Side-chain replacements in an antibody Fv modelled against actinorhodin polyketide synthase

The target is a component of actinorhodin polyketide synthase, which builds the carbon skeleton of a Streptomyces antibiotic. The site is largely helical and combines a hydrophobic patch with a border rich in acidic residues.

Target sequence: MSANGVTALSIDDFTRILRESAGQDEGVDLSGDIADVSFTDLGYDSLALLEVAGRITRAYGVTLPDEDLDGAETPRAFVDLVNSSLSGS

Starting Fv: VH: QVQLVQSGAEVKKPGASVKVSCKGSGYTSIDHPIHWVRQAPGQRLEWIGEIFPKYGTTRYNQKFKGRVTLTVDISASTAYMELSSLRSEDTAVYYCARQALWSAAIRIWGQGTLVTVSS VL: DVVMTQSPLSLPVTPGEPASISCRSSQSLQLSPDINLLNWYLQKPGQSPQLLIYGASNRASGVPDRFSGSGSGTDFTLKISRVEAEDVGVYYCMQTLHYPRTFGQGTKVEIK

The predicted pose of the binder on its target:
């Protein structure tokens, strides 16, 4: 049970958000195991990621410091950061 | 914690070249652009260019085209700016700076390198 | 090149007094309806620039909440609600949408 009735972010949920926010551009394949592939290798630029971060922070009620976000270079790293913030850690 | 540490001050004659290094401590990612910016005494900041280390792609301010070269040695976590055909008006503090992955924020700046060009 | 124009260029203040700095660009800095690519920096005497605000209104980590940014398109404002002694230095706006990246002239804030 999440702290605010909000379910923790899963990789599958995040992958869906990535697809919705940037669409599936030519040369980007989000259907495989992407958890440890860098966002730039997936074809996302920093402005697309800014939009994604904004959507996630609003939906999950988290505040993600920009210095922590610099270390979130893969979907797994980002999801872990969000969930860590949800647990109050 | 990411830090950028630049090489020391340089004094050069007109017509010479200078190569400034910018070493990242804790720099493990090749996805972050590195910018170079200079500031002549009492003047505004002036963007020189940027390099995208992963692919070595560069963008230069046309003011410096033909005189500036940006490179990165990924294995040494070090970016370089080389400026050739120096003139007295190139006297400035030169900064390297690292752009955030998730925004256009350029948060991490080196300490600056004074380059003095005098005859 | 996109010209960035700051006003005022010199701003003497008394500690505890509010301060406001304007930055205008010769071209729109709006990438999308909610995204404007305008940063604010403070350069304290003898130091490297330090980021205060990115994306027009987002406070960088570690920056006191007395600093705020606003604006969109071509007109942007940095506000300091109560100036403190450590806030002295030169403030720069920077646009990051267009090549080459360009800075304003700077606004020197000093205690009078």
């Amino acid at each position: 049970m999440s702290a605010n009735g909000v379910t923790a972010l899963s990789i599958d949920d995040f992958t869906r958000i990535l697809r919705e926010s940037a669409g599936q551009d030519e040369g980007v394949d989000l259907s495989g195991d992407i958890a440890d592939v860098s966002f730039t290798d997936l074809g996302y630029d920093s402005l697309a990621l800014l939009e994604v971060a904004g959507r996630i922070t609003r939906a999950y009620g988290v505040t993600l410091p920009d210095e922590d976000l610099d270390g979130a270079e893969t979907p797994r790293a980002f999801v872990d950061l969000v969930n860590s913030s949800l647990s109050g850690s | 914690q990411v830090q950028l540490v630049q090489s020391g001050a340089e004094v050069k004659k007109p017509g010479a070249s200078v190569k400034v290094s910018c070493k990242g401590s804790g720099y493990t990612s090749i996805d972050h652009p590195i910018h170079w910016v200079r500031q002549a005494p009492g003047q505004r900041l002036e963007w020189i260019g940027e390099i995208f280390p992963k692919y070595g792609t560069t963008r230069y301010n046309q003011k410096f085209k033909g005189r500036v070269t940006l490179t990165v040695d990924i294995s040494a976590s070090t970016a370089y700016m080389e400026l050739s055909s120096l003139r007295s008006e190139d006297t400035a503090v030169y900064y390297c700076a690292r752009q955030a992955l998730w925004s256009a924020a350029i948060r991490i700046w080196g300490q600056g390198t004074l380059v003095t060009v005098s005859s | 090149d996109v010209v960035m124009t700051q006003s005022p260029l010199s701003l003497p203040v008394t500690p505890g007094e509010p301060a406001s700095i304007s930055c205008r660009s010769s071209q729109s800095l709006q990438l999308s309806p909610d995204i404007n690519l305008l940063n604010w920096y403070l350069q304290k005497p003898g130091q490297s620039p330090q980021l205060l605000i990115y994306g027009a209104s987002n406070r960088a980590s570690g920056v006191p909440d007395r600093f705020s940014g606003s604006g969109s398109g071509t007109d942007f404002t940095l506000k300091i609600s109560r100036v403190e002694a450590e806030d002295v230095g030169v403030y720069y706006c920077m646009q990051t949408l267009h090549y080459p990246r360009t800075f304003g002239q700077g606004t020197k804030v000093e205690i009078k």

Numbering is sequential along each chain and follows no antibody scheme. Binder residues carry the prefix VH or VL, and numbered residues without one belong to the target. All structures and outcomes here are computed predictions, plausible but untested by experiment.

Round 1. VL Ile35→Arg replaces a CDR-L1 residue that rests against Leu50. The variant scores far below the starting design, which remains the running best. Its placement on the target is too uncertain to assign contacts, although a long, charged side chain is plausibly a poor partner for leucine.

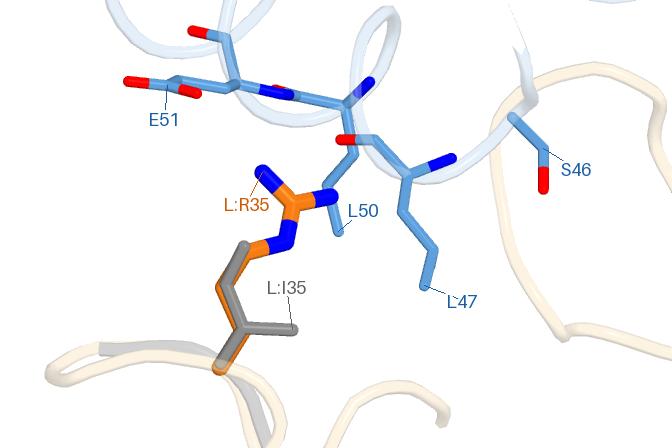
VL Ile35→Arg laid onto the earlier design's pose, with the old side chain gray, the new one orange, and target Ser46, Leu47, Leu50 and Glu51 blue. Dashes in these pictures mark polar contacts in a single prediction; the text counts only contacts that most of the models share.

Round 2. VL Leu37→Val shortens a CDR-L1 side chain that touches Leu47. This design scores far above the start and becomes the running best. Valine keeps that contact, while hydrogen bonds form from VH Lys54 to Thr40 and from the VH Ala100 backbone to Ser46, and VH Arg107 meets Glu67. The smaller residue may let the whole Fv settle more closely.

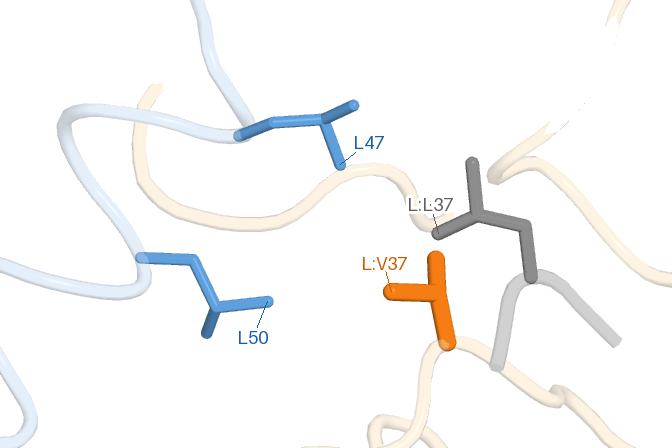
VL Leu37→Val beside target Leu47 and Leu50.

Round 3. VH Ile30→Thr/Trp102→Tyr changes a CDR-H1 residue with no stable contact and a CDR-H3 tryptophan lodged among Phe39, Leu49, Val52, Ala53, Leu69 and Phe78, hydrogen-bonded to the Leu69 and Ala72 backbones. The pair scores above the running best, and both replacements are carried forward. Tyrosine occupies much the same pocket and keeps the Ala72 bond; VH Leu101 gains packing against Asp70, while VH Ala100 loses its bond to Ser46. The smaller ring may fit more easily, but the two replacements cannot be credited separately.

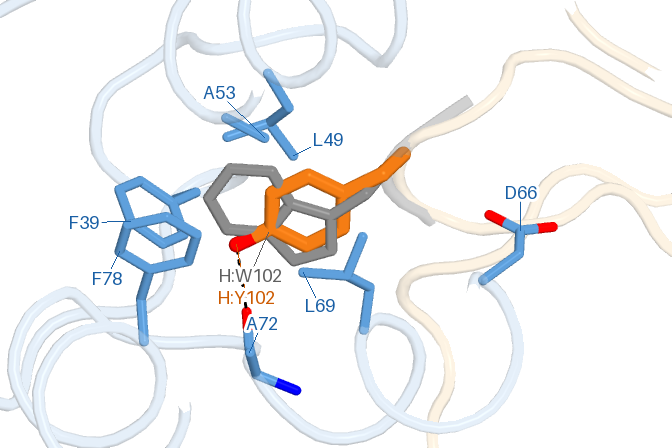
VH Trp102→Tyr among target Phe39, Leu49, Ala53, Leu69, Ala72 and Phe78.

Round 4. VH His32→Tyr/Ala100→Gly alters a histidine lying against Asp70 and an alanine that grazes Ser46, Asp66 and Asp70. The result scores about level with the running best and is set aside. Tyrosine hydrogen-bonds to Glu73 and the Asp70 backbone, but the bonds from VH Lys54 to Ser38 and VH Tyr55 to Asp41 disappear. Gains in one loop may offset losses in another.

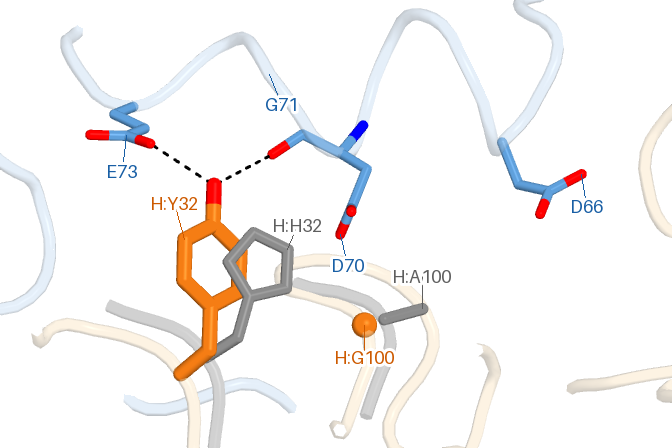
VH His32→Tyr/Ala100→Gly near target Asp66, Asp70, Gly71 and Glu73.

Round 5. VH Ala104→Leu enlarges a CDR-H3 residue just within reach of Ser46 and Leu47. It scores much like the running best, which stands. Leucine presses against both residues and Leu50, but VL Val37 loses Leu47, suggesting that one hydrophobic contact is traded for another.

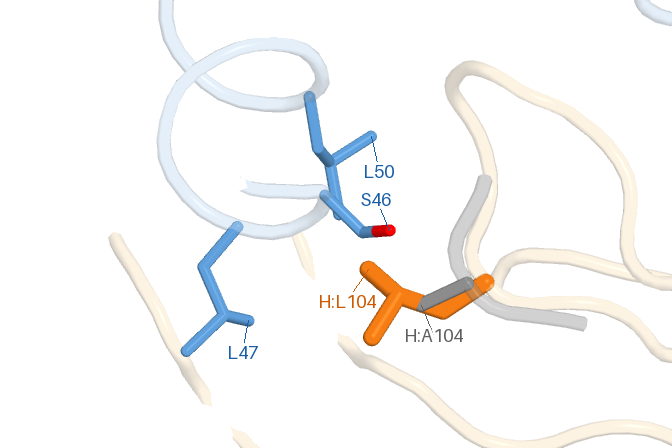
VH Ala104→Leu with target Ser46, Leu47 and Leu50.

Round 6. VL Ile35→Phe puts an aromatic ring in place of the branched side chain touching Leu50. The variant scores below the running best. Phenylalanine still meets Leu50, so the contacts do not explain the drop. Taken with round 1, the result suggests a preference for a compact aliphatic residue.

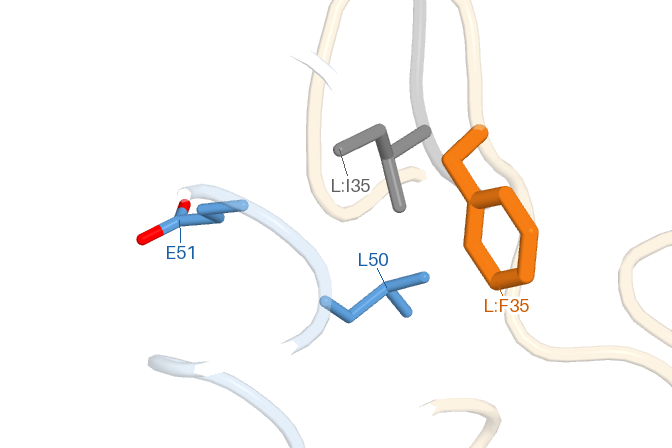
VL Ile35→Phe beside target Leu50 and Glu51.

Round 7. VH His32→Lys introduces a positive charge where histidine leans on Asp70. Scoring about the same as the running best, it is not retained. Lysine forms a salt bridge with Asp70 and a hydrogen bond to its backbone, but the cost of desolvating and ordering a flexible side chain may cancel the benefit.

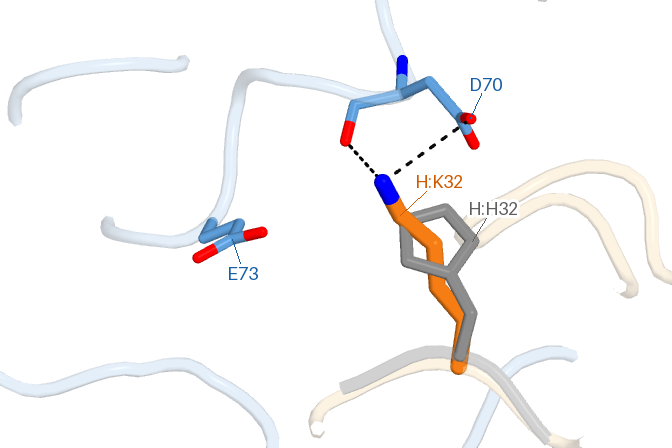
VH His32→Lys near target Asp70 and Glu73.

Round 8. VH Asp31→Phe/VL Tyr54→Pro replaces an aspartate that hydrogen-bonds to Thr40, close to the like charge of Glu73, and a framework tyrosine resting on Asp66. Together they score far below the running best. Phenylalanine contacts Ser38, Thr40 and Glu73 without the hydrogen bond, and proline scarcely reaches Asp66. VH Lys54 loses its bonds to Ser38 and Thr40, and VH Arg107 its salt bridge to Asp66. These polar losses probably outweigh gains elsewhere, though either replacement could be responsible.

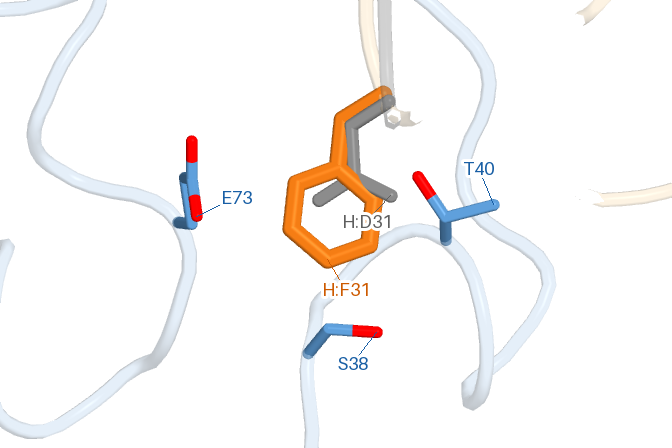
VH Asp31→Phe with target Ser38, Thr40 and Glu73.

Round 9. VH Asp31→Tyr/Arg107→Lys changes the same partner of Thr40, along with an arginine that bridges Asp66 and Asp70 and lies against Glu67. This combination scores below the running best. Lysine preserves the salt bridges but not the Glu67 contact. Tyrosine bonds to Ser38, while VH Lys54 again loses Ser38 and Thr40. A ring at VH 31 may disturb this polar network, although neither round isolates it.

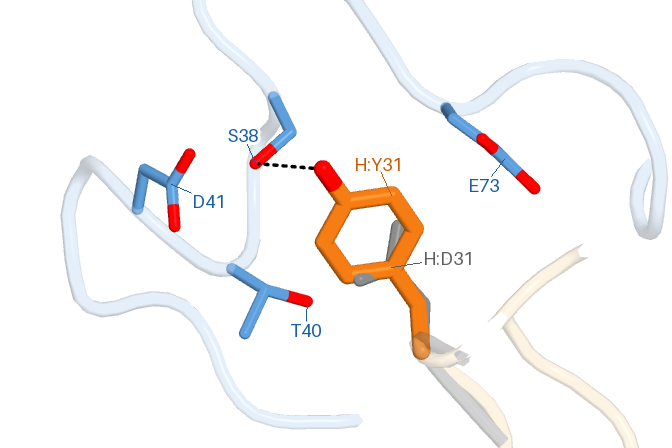
VH Asp31→Tyr with target Ser38, Thr40, Asp41 and Glu73.

Round 10. VH Tyr102→Leu exchanges the ring that sits in the hydrophobic pocket and bonds to the Ala72 backbone. The design scores far below the running best. Leucine reaches much of the pocket lining but cannot supply the hydrogen bond, and neighbouring VH Leu101 loses Leu49 and Asp70. Hydrophobicity alone appears insufficient to seat the loop.

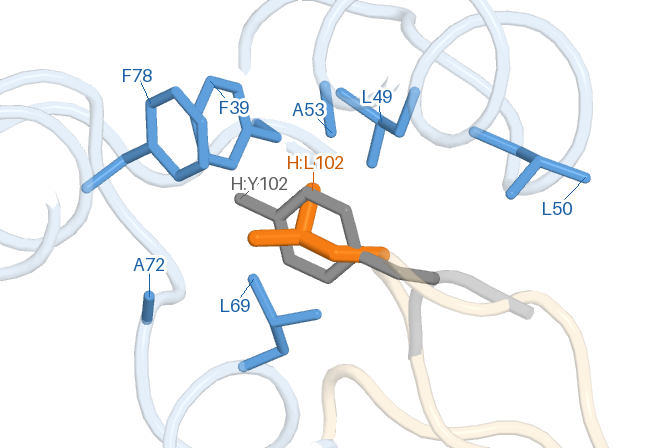
VH Tyr102→Leu among target Phe39, Leu49, Ala53, Leu69, Ala72 and Phe78.

Round 11. VL Tyr54→Val shrinks the framework residue that lies against Asp66. The variant scores on a par with the running best and is not kept. Valine only brushes Asp66, while VH Arg107 gains a bond to that residue's backbone. The ring thus seems dispensable, which points to proline itself, the VH replacement or both as the difficulty in round 8.

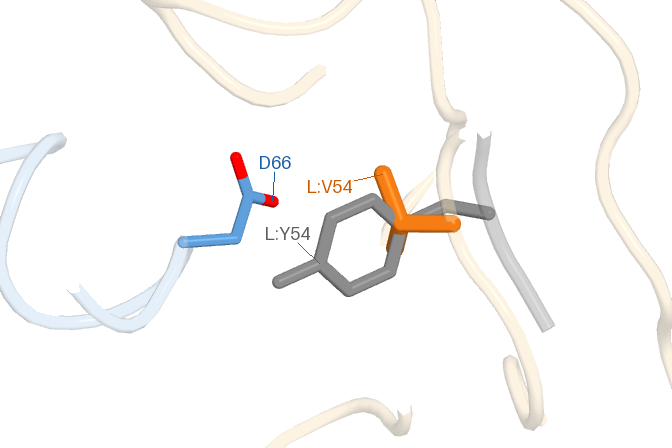
VL Tyr54→Val beside target Asp66.

Round 12. VH Tyr102→Trp/Ala104→Gly returns tryptophan to the pocket where tyrosine bonds to Ala72, and removes a methyl group that skims Ser46 and Leu47. The pair scores below the running best. Tryptophan adds Phe39, Val52 and a bond to the Leu69 backbone, but VH Leu101 no longer nestles against Asp70. This agrees with round 3 in suggesting a preference for tyrosine, although glycine could also loosen the loop.

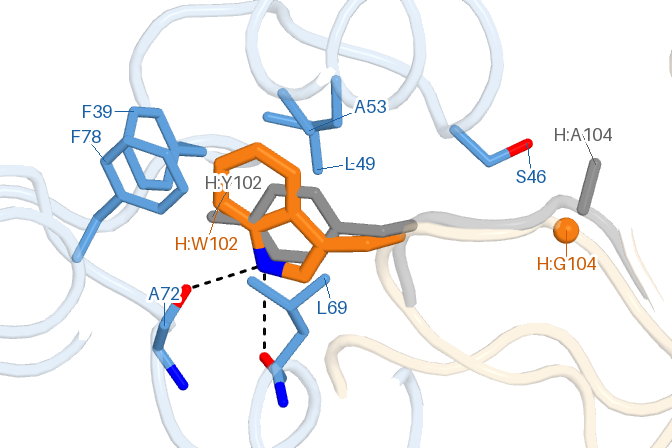
VH Tyr102→Trp/Ala104→Gly with target Phe39, Ser46, Leu49, Leu69, Ala72 and Phe78.

Round 13. VH Ser29→Thr/Ala104→Phe alters a serine hydrogen-bonded to Glu73 and the alanine near Ser46 and Leu47. The resulting design scores below the running best. Threonine makes no lasting contact, and phenylalanine covers Ser46 and Leu47 while VL Val37 loses Leu47 and VL Leu31 loses Glu51. Either the missing hydrogen bond or crowding of CDR-L1 beyond that caused by leucine in round 5 could account for this.

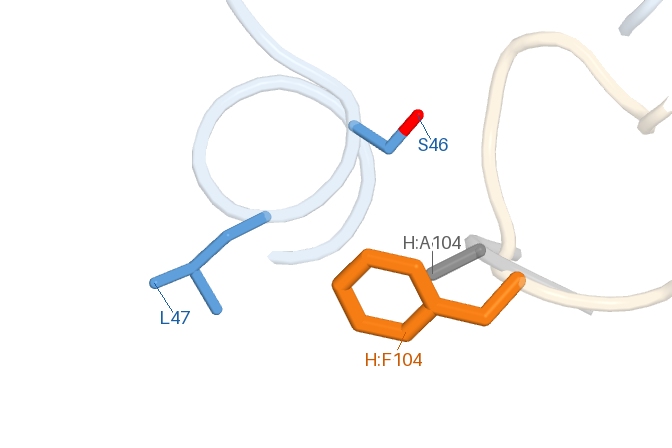
VH Ala104→Phe beside target Ser46 and Leu47.

Round 14. VH Tyr102→Arg places a charged side chain where the ring contacts Leu49, Ala53, Leu69, Ala72 and Phe78. It scores far below the running best. Arginine bonds to the Leu69 and Ala72 backbones but gives up Ala53 and Phe78, and VH Arg107 trades its Asp70 salt bridge for one with Glu67. Hydrogen bonding probably cannot repay the burial of a charge in this nonpolar pocket.

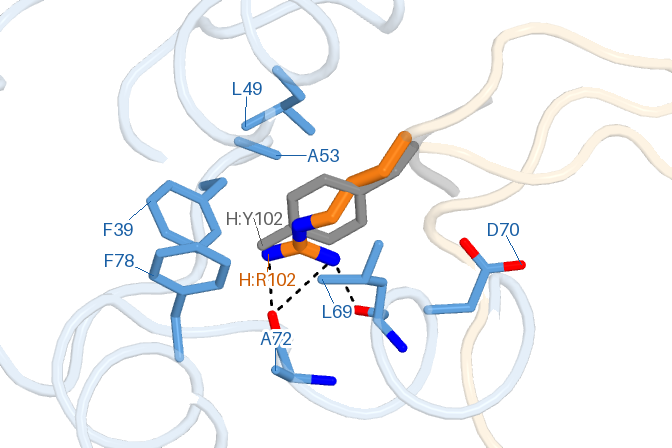
VH Tyr102→Arg among target Phe39, Leu49, Ala53, Leu69, Ala72 and Phe78.

Round 15. VL Asp34→Tyr replaces a CDR-L1 residue salt-bridged to Arg58. The variant and the running best score alike, so the aspartate stays. Tyrosine lies against Arg58 instead, suggesting that this peripheral salt bridge is either replaceable or of little weight.

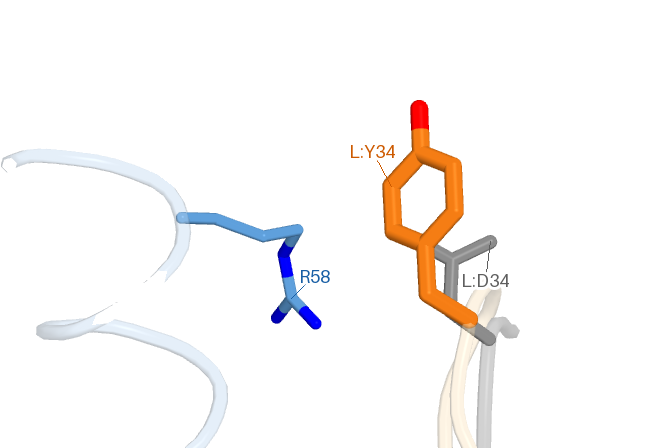
VL Asp34→Tyr beside target Arg58.

Round 16. VH Gln99→Arg lengthens and charges a CDR-H3 residue that hydrogen-bonds to Ser46. This replacement scores far below the running best. Arginine keeps the bond, and the modest changes elsewhere, including loss of the VH Lys54 bond to Thr40, do not readily explain so large a fall. There may be little room for bulk or charge at the base of the loop.

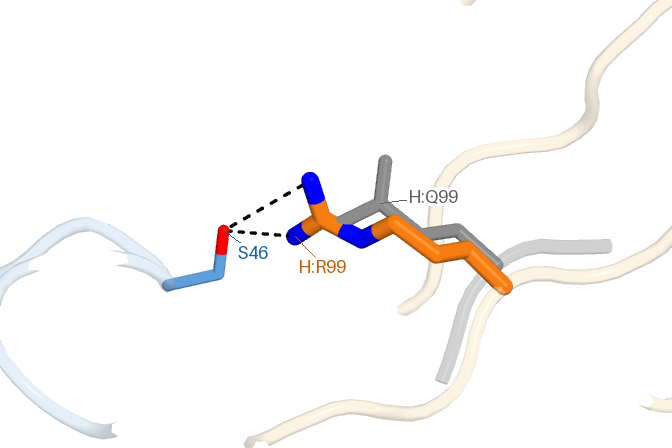
VH Gln99→Arg beside target Ser46.

Round 17. VH Ser103→Asp substitutes a carboxylate for a hydroxyl that bonds to Asp66. The design scores below the running best. Aspartate loses that bond and only grazes Ser46 and Leu50, while VH Arg107 parts from Glu67 and Asp70. Repulsion from this acidic stretch of the target is a likely cause.

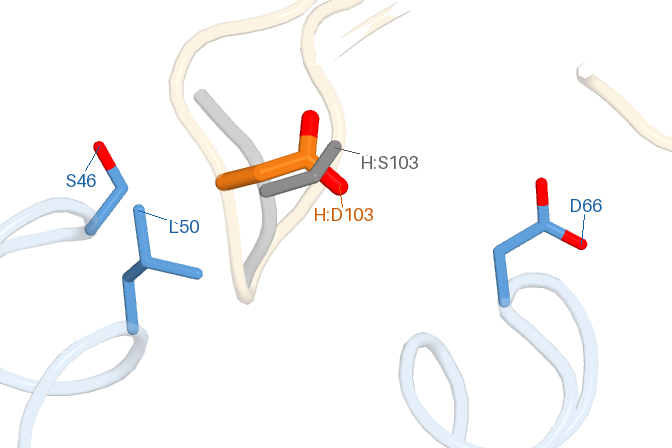
VH Ser103→Asp near target Ser46, Leu50 and Asp66.

Round 18. VL Leu31→Phe brings a ring to a CDR-L1 position touching Leu47, Leu50 and Glu51. The variant scores above the running best and takes its place. Phenylalanine contacts only Leu47, but VH Arg98 gains a salt bridge to Asp70, VH Tyr102 reaches Phe39 and the VH Ser103 backbone bonds to Ser46. The links from VH Ser103 to Asp66 and VL Asp34 to Arg58 are lost. The benefit may come from a small shift in how CDR-H3 sits.

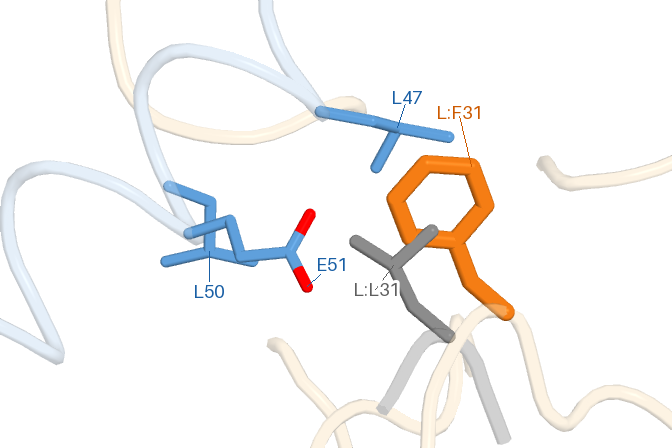
VL Leu31→Phe with target Leu47, Leu50 and Glu51.

The best design of the series carries VH Ile30→Thr/Trp102→Tyr and VL Leu31→Phe/Leu37→Val. It scores far above the start, and its interface is predicted with confidence.

Final Fv: VH: QVQLVQSGAEVKKPGASVKVSCKGSGYTSTDHPIHWVRQAPGQRLEWIGEIFPKYGTTRYNQKFKGRVTLTVDISASTAYMELSSLRSEDTAVYYCARQALYSAAIRIWGQGTLVTVSS VL: DVVMTQSPLSLPVTPGEPASISCRSSQSLQFSPDINVLNWYLQKPGQSPQLLIYGASNRASGVPDRFSGSGSGTDFTLKISRVEAEDVGVYYCMQTLHYPRTFGQGTKVEIK

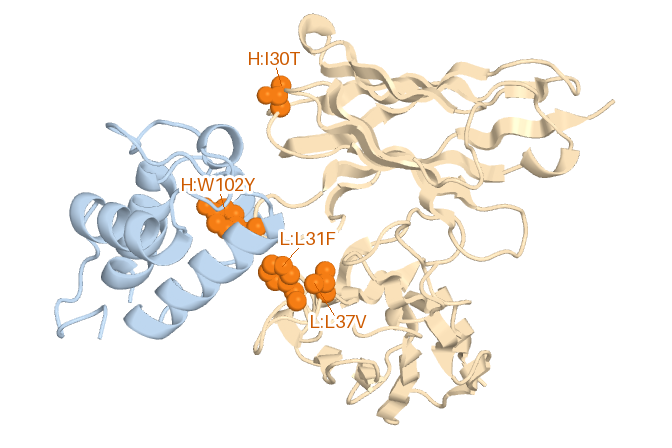
The whole final complex, with the target pale blue, the binder pale orange and side chains that differ from the start as orange spheres.

The predictions favor a binder that places an aromatic hydrogen-bond donor at VH 102, in the pocket lined by Phe39, Leu49, Ala53, Leu69, Ala72 and Phe78. Tyrosine appears preferable to tryptophan, though only paired replacements compare them. Against Leu47 and Leu50, the preferred side chains are hydrophobic and specific in size: phenylalanine at VL 31, isoleucine at VL 35 and valine at VL 37. Alanine suffices at VH 104.

Around this core, the favored designs retain their polar partners. VH Arg98 and VH Arg107 face the acidic stretch from Asp66 to Asp70, VH Asp31 and VH Lys54 engage the region around Thr40, VH Ser29 meets Glu73, and VH Gln99 meets Ser46. The predictions disfavor leucine at VH 102, phenylalanine at VL 35, an acid at VH 103 and, less certainly, rings at VH 31. Despite the target's acidity, they also argue strongly against arginine at VH 99, VH 102 or VL 35. Extra contacts at VH 32 or VH 104 bring no predicted advantage, so a replacement is best judged together with what its neighbours gain and lose.